Side-chain swaps in a minibinder against 4a-hydroxytetrahydrobiopterin dehydratase

Target, the dehydratase from Jeotgalibacillus: MMKLSNEQIEERLSTLINWEINEKGEIEKEFIFDSYLSGIDFSGKVGNEAENKAHHPEITIQFKKVIIRSKTHDSDGLTEKDFSLAHAVERLYDY

Starting minibinder, 85 residues: MKVILKDKNGKPALEVDLSGEPTEEEGQPVITIPARLLGPGIPNPYQALANLLKNNPEARKEFDKALEEVKKEAKKKAKALKAKQ

Co-folded model of the target and the binder:
């Protein structure tokens, strides 16, 4: 799996909405919910996607939001797997 | 705070770690699943938690009680920190 360049990362980010790179070099987004159960349910669906893709994000569940963070540790950076997961997560959040 | 949620038979089914951080969102509970429950070959613990809370009223009641306790404790910490400033 090939680590993406900064230019490639910017290009991939432009295809996503409100994902940012955090201080640890992960792509990250906060997802807002009306209740803790909705956020927990969303996190379960994200976990299933992670299993299907064999690529696991960090999931932080807070009361009214879930924070998803992704990085490819084997490549010490961001790869296509991180962005593929982010797009799948976006689809789960929409419905 | 560690909460052991039980299945319909009263057996331990899932352990979660609840904390309340006096952060910018004032006592927001944060749910942490122990590392030993993550990884390949381990069932999706986030889905397990969701299913347990949806399908088990006793587990839901215990979880809600623990959440409220964590929120109260986090508010106390935030108030104490402000008083020392």
């Amino acid at each position: 799996m090939m680590k993406l360049s900064n230019e490639q990362i910017e290009e991939r980010l432009s295809t996503l909405i409100n994902w940012e790179i955090n201080e640890k070099g992960e792509i990250e987004k906060e997802f807002i919910f009306d209740s803790y159960l909705s956020g927990i349910d969303f996190s379960g669906k994200v976990g299933n996607e992670a299993e299907n893709k064999a690529h696991h994000p960090e999931i932080t569940i807070q009361f009214k939001k879930v924070i998803i963070r992704s990085k490819t540790h084997d490549s010490d950076g961001l790869t296509e797997k991180d962005f593929s997961l982010a797009h799948a997560v976006e689809r789960l959040y929409d419905y | 705070m560690k909460v052991i949620l039980k299945d319909k038979n009263g057996k331990p089914a899932l352990e979660v770690d609840l904390s309340g951080e006096p952060t910018e969102e004032e006592g927001q509970p944060v749910i942490t699943i122990p590392a030993r429950l993550l990884g390949p070959g381990i069932p999706n613990p986030y889905q397990a938690l969701a299913n347990l809370l949806k399908n088990n009223p006793e587990a839901r009641k215990e979880f809600d009680k623990a959440l409220e306790e964590v929120k109260k404790e986090a508010k106390k910490k935030a108030k104490a920190l402000k008083a020392k400033q």

The target site comprised a helical face, from Tyr36 to Glu51, and a strand, Ile59 to Gln62, followed by Phe63 in a loop. The starting binder paired its third strand with the target strand and covered the helical face with two helices and a loop. All structures and outcomes were computed, and none was tested experimentally. Each trial modified the best design so far, called the incumbent, and was compared with it.

Trial 1. Swapping Glu25 to Ile and Ile31 to Lys was predicted to be strongly deleterious. In the incumbent, loop residue Glu25 formed a salt bridge with target Lys65, while Ile31, in the third strand, lay against target Ile61 and shared a backbone hydrogen bond with it. The variant could not be placed reliably. Losing the ion pair or putting a charge at a nonpolar contact could each have contributed.

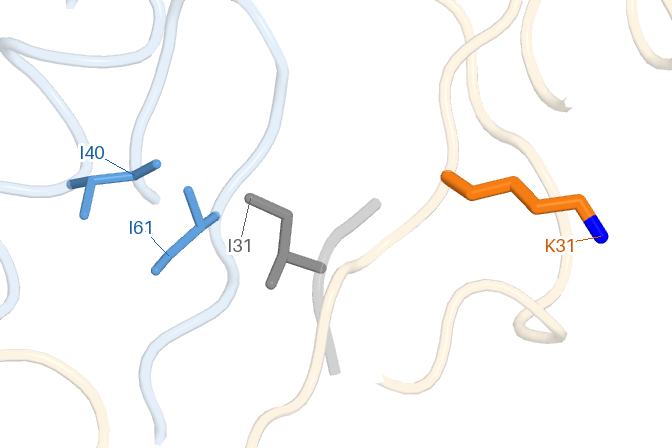
Ile31 to Lys, with the variant overlaid on the earlier design's pose, showing the old side chain in gray, the new one in orange and target Ile40 and Ile61 in blue. In every panel, a dashed line is a polar contact in that particular model; only those that persist from model to model count as bonds in the text.

Trial 2. Leu49 to Val, in the binder's first helix, was predicted to impair binding severely. Leucine had rested on target Ile40, and with valine the binding arrangement became uncertain. The shorter, beta-branched residue may have reached Ile40 poorly or suited the helix less well.

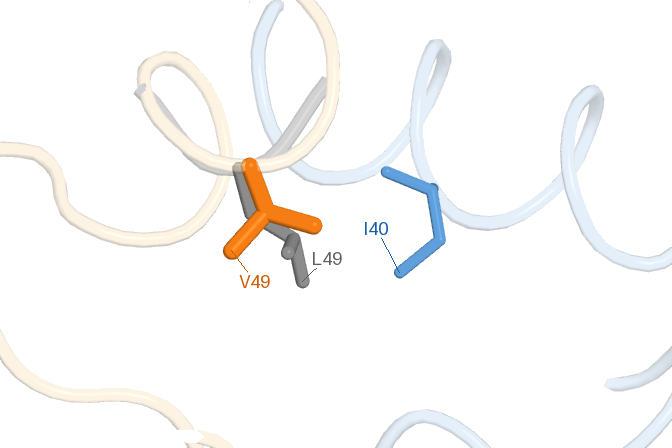
Leu49 to Val, beside target Ile40.

Trial 3. The loop swap Pro29 to Ser was expected to hurt. Proline had leaned on target Phe63, whereas serine found no lasting partner. A new contact between binder Pro43 and target Glu51 apparently did not make up for the nonpolar surface or loop stiffness that Pro29 had supplied.

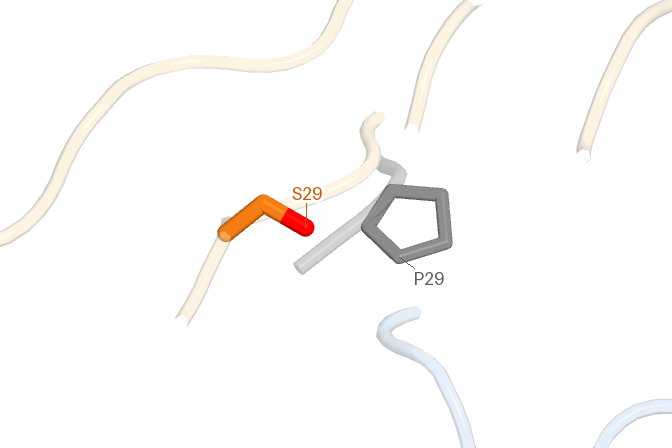
Pro29 to Ser, with the old binder overlaid on the new pose and no target residue near enough to draw.

Trial 4. Changing Lys54 to Gln in the first helix was predicted to be damaging. Lysine had formed a salt bridge with target Asp41, and the variant had no well-defined placement. Glutamine is polar but uncharged, which suggested that the positive charge mattered here.

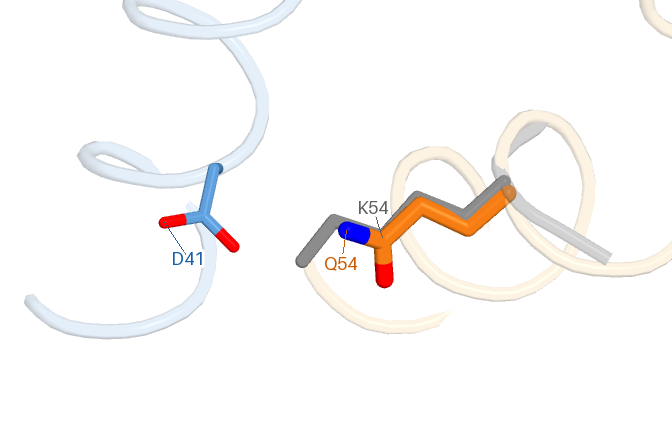
Lys54 to Gln, with target Asp41.

Trial 5. Gln28 to Arg was predicted to impair binding. This loop glutamine had only grazed target Phe63 and Lys64, and arginine kept no consistent contact. Repulsion from target Lys64 was a possible cause, although such marginal contacts explained little.

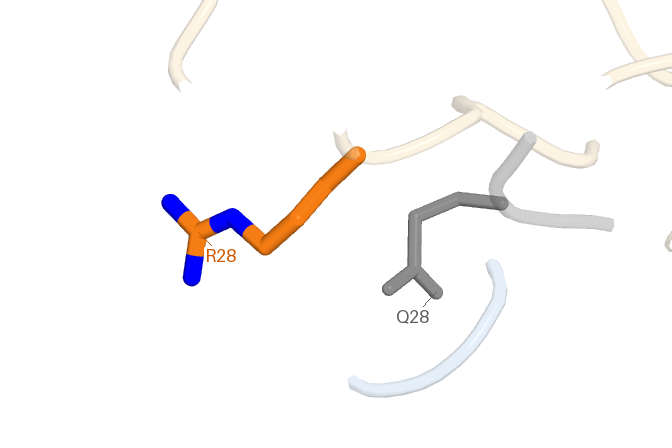
Gln28 to Arg, with the old binder superposed on the new pose and no target residue within drawing range.

Trial 6. Tyr46 to Ile, in the first helix, was predicted to be deleterious. The tyrosine had spanned the target's helix and strand, touching Ser43, Ile59 and Ile61. No dependable complex emerged with isoleucine, perhaps because a compact aliphatic group could not cover the same surface as the ring.

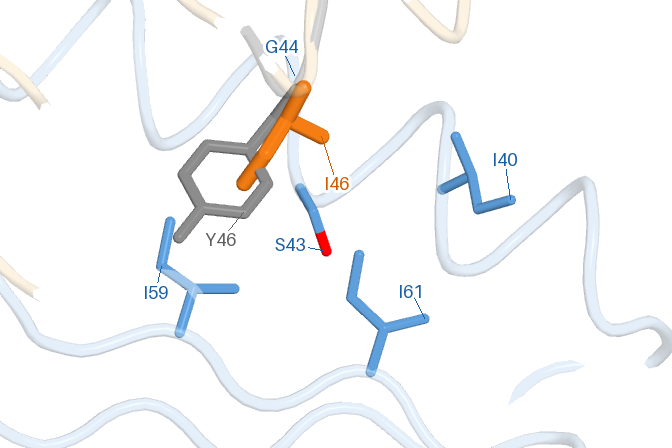
Tyr46 to Ile, among target Ile40, Ser43, Gly44, Ile59 and Ile61.

Trial 7. Together, Gln28 to Leu and Ala50 to Val were expected to hurt considerably. Gln28 had brushed target Phe63 and Lys64, and Ala50, in the first helix, had sat against target Ile40. The variant's position on the target was unresolved. Valine may have crowded a space suited to a methyl group, but its effect could not be separated from the loop swap.

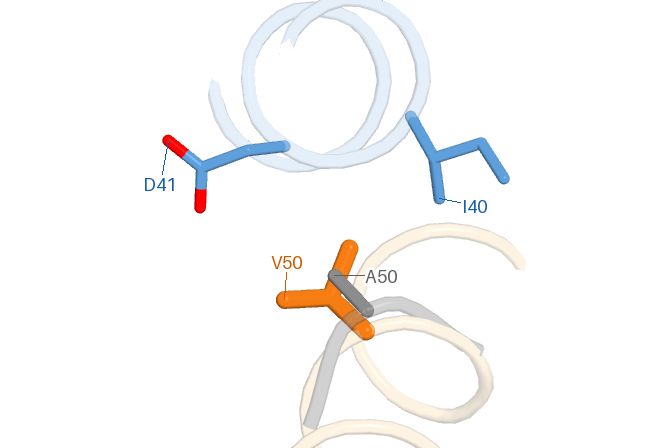
Ala50 to Val, near target Ile40 and Asp41.

Trial 8. Ala50 to Val combined with Asp64 to Ala was predicted to be highly damaging. Besides enlarging the side chain facing target Ile40, this pair removed the second-helix carboxylate that had hydrogen-bonded to target Tyr36. Again, no reliable placement resulted. The repeated loss cast suspicion on Val50, though it was never tried alone.

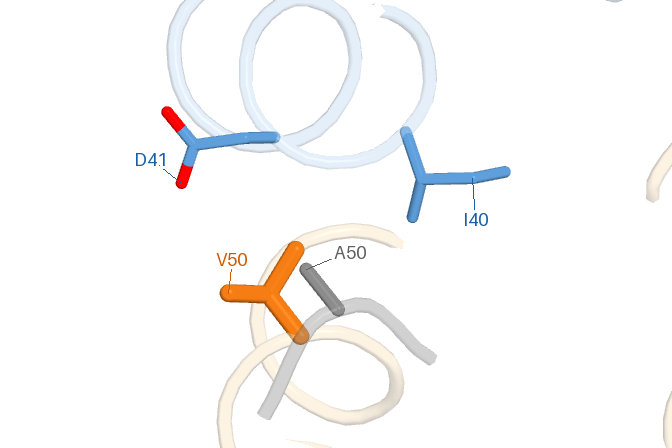
Ala50 to Val, with target Ile40 and Asp41 alongside.

Trial 9. Ala35 to Pro with Lys71 to Met was predicted to improve binding greatly, and both swaps were carried forward. In the third strand, Ala35 had made no steady contact, while proline lightly touched target Ile61. In the second helix, Lys71 had scarcely reached target Phe63, while methionine packed against it, as suits a flexible nonpolar chain beside an aromatic ring. Binder Ile31 also gained packing and a backbone hydrogen bond with target Phe63, leaving binder Ile33 paired with target Ile61, and binder Tyr46 gained a hydrogen bond to the backbone of target Ile59. Better coverage of the target ring and the altered strand pairing plausibly explained the gain, but neither swap could be credited separately.

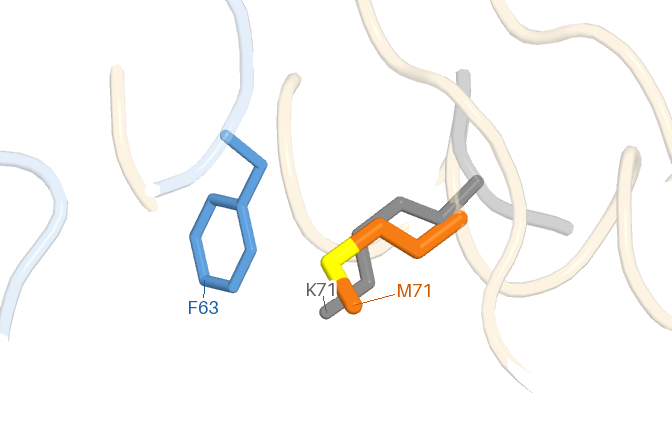
Lys71 to Met, beside target Phe63.

Trial 10. Against the new incumbent, Val30 to Ala plus Ile31 to Tyr was predicted to be strongly deleterious. Val30 had skimmed target Gln62, and Ile31 had held target Phe63. In the variant, Ala30 took over the backbone bond to Phe63, Tyr31 lay on Gln62, and binder Ile33 lost both its bond and its packing with target Ile61. The strand appeared to have slipped out of register, sacrificing its nonpolar pairings.

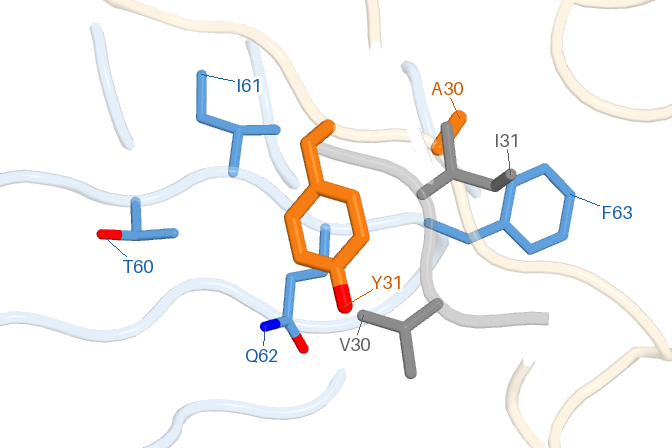
Ile31 to Tyr and Val30 to Ala, along target Thr60, Ile61, Gln62 and Phe63.

Trial 11. Glu68 to Lys was predicted to be neutral, and the incumbent was retained. Neither side chain engaged the target steadily from this second-helix position, which probably explained why reversing the charge mattered so little.

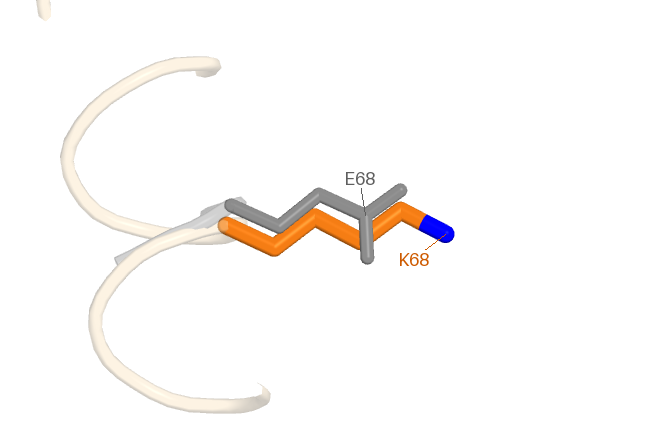
Glu68 to Lys, with no target residue close enough to show.

Trial 12. Swapping Asn44 to Ser and Tyr46 to Ala was predicted to impair binding sharply. Loop residue Asn44 had hydrogen-bonded to target Asn48 and the backbone of target Gly44 while lying over Gly47; serine kept only the Gly47 contact. Ala46 still touched target Ser43 but no longer reached Ile59 or Ile61. The binder shifted, its Ile31 returning from target Phe63 to Ile61 and its Ile33 losing the backbone bond there. Both shortened side chains may have weakened the anchoring.

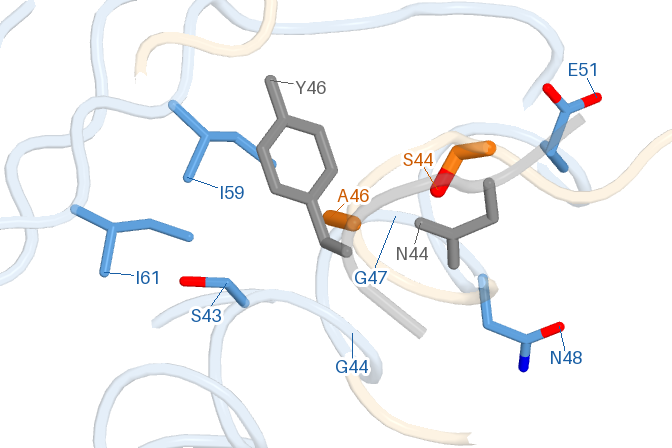
Tyr46 to Ala and Asn44 to Ser, with target Ser43, Gly44, Gly47, Asn48, Glu51, Ile59 and Ile61.

Trial 13. Tyr46 to His with Arg60 to Lys was expected to hurt substantially. Histidine preserved packing with target Ser43, Ile59 and Ile61 but lacked the hydrogen bond to the Ile59 backbone. In the second helix, Lys60 likewise stayed against target Leu37 but lost arginine's hydrogen bond to target Tyr36. The reach and geometry of the polar groups thus seemed important, although each swap's share was unknown.

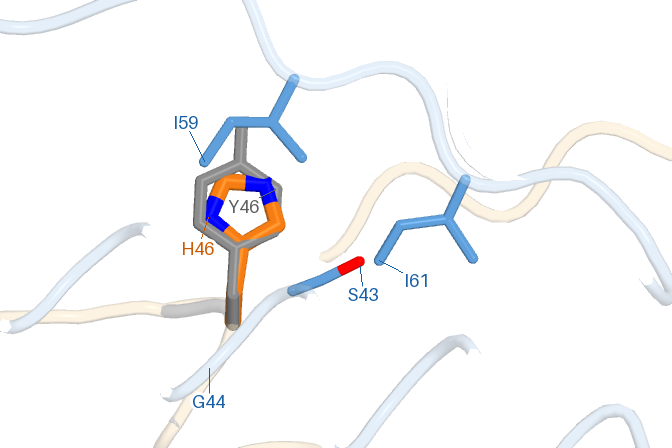
Tyr46 to His, among target Ser43, Gly44, Ile59 and Ile61.

Trial 14. Leu67 to Arg, in the second helix, was predicted to be very damaging. Leucine had bridged target Tyr36 and Phe63, whereas arginine touched only Tyr36. Binder Ile31 lost its hold on target Phe63, and binder Glu25 approached the like-charged target Glu30. New contacts from binder Gln28 and Thr32 to target Phe63 and Thr60, respectively, did not compensate. The introduced charge probably disrupted the nonpolar cluster around the two rings.

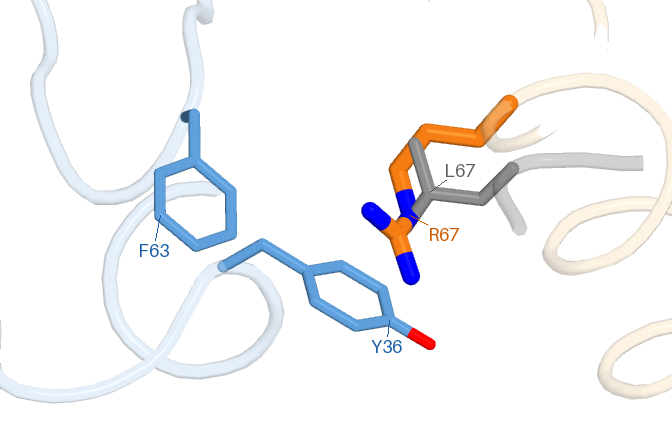
Leu67 to Arg, with target Tyr36 and Phe63.

Trial 15. On its own, Tyr46 to Leu was predicted to impair binding severely. Leucine retained target Ser43 and Ile59 as neighbours but gave up Ile61 and the hydrogen bond to the Ile59 backbone. Binder Ile31 also disengaged from target Phe63. Taken with the isoleucine, alanine and histidine variants, this suggested that the position needed tyrosine's full reach, and possibly its hydroxyl, beyond simple hydrophobicity.

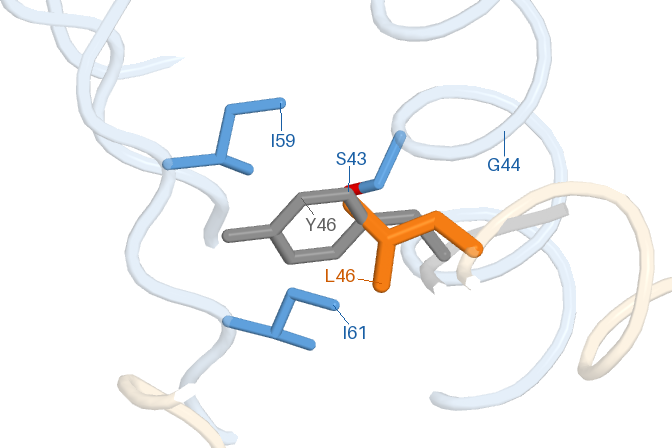
Tyr46 to Leu, near target Ser43, Gly44, Ile59 and Ile61.

Trial 16. Pro34 to Thr was predicted to be beneficial, and the variant became the incumbent. Neither residue made a persistent target contact, so the contacts did not explain the gain. Threonine favors strands and restores the backbone NH that proline lacks, which may have steadied the third strand beside binder Ile33.

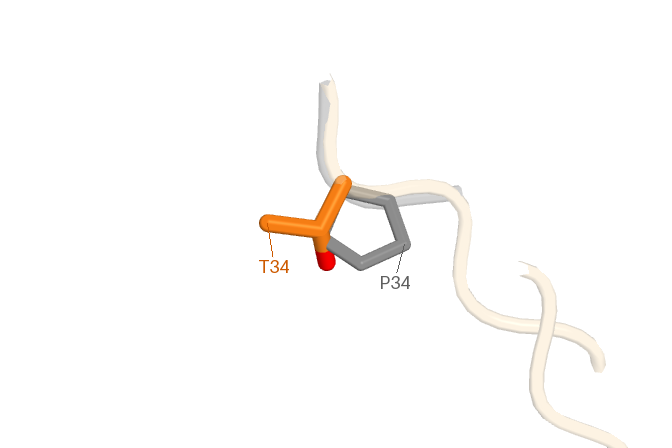
Pro34 to Thr, with no target residue near enough to appear.

Trial 17. Ala50 to Ser was predicted to be tolerated, with no clear gain, and was not kept. Serine maintained the contact with target Ile40 and added a hydrogen bond to target Asp41, against which binder Lys54 now also packed. The cost of removing water from the hydroxyl may have offset the new bond. Together with the valine-containing variants, the result was consistent with a preference for a small residue here.

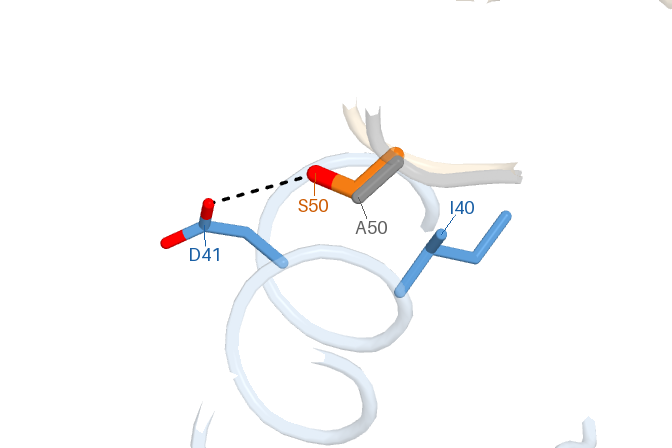
Ala50 to Ser, beside target Ile40 and Asp41.

The best design overall came from trial 16 and carried Pro34 to Thr, Ala35 to Pro and Lys71 to Met. It was predicted to bind far better than the starting design, and its interface was modelled with confidence.

Final sequence: MKVILKDKNGKPALEVDLSGEPTEEEGQPVITITPRLLGPGIPNPYQALANLLKNNPEARKEFDKALEEVMKEAKKKAKALKAKQ

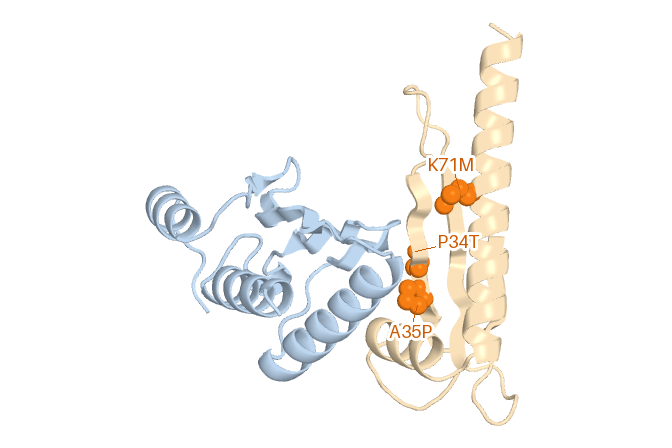
The whole final complex, with the target in pale blue, the binder in pale orange and the side chains that differ from the start as orange spheres.

The predictions favored a binder that held the target's strand and helix together. Along the strand, binder Ile31 and Ile33 supplied backbone bonds and nonpolar packing to target Phe63 and Ile61, and binder Tyr46 spanned the gap to the helix. Hydrophobic side chains covered the nonpolar patch: binder Leu49 and Leu53 met target Ile40 and Leu37, binder Phe63 and Leu67 met target Tyr36, and binder Leu67 and Met71 met target Phe63. A small residue, alanine or serine, suited binder position 50. Polar partners completed the interface, with binder Asn44 and Gln47 bonding to target Asn48, binder Lys54 pairing with target Asp41, and binder Arg60 and Asp64 bonding to target Tyr36.

Within the binder, the predictions argued against replacing Tyr46, shortening Leu49, neutralizing Lys54, placing arginine at 28 or 67 or serine at 29, and disturbing the final strand register. They favored threonine over proline at 34 even without a direct contact, whereas an extra hydrogen bond at 50 brought no expected benefit.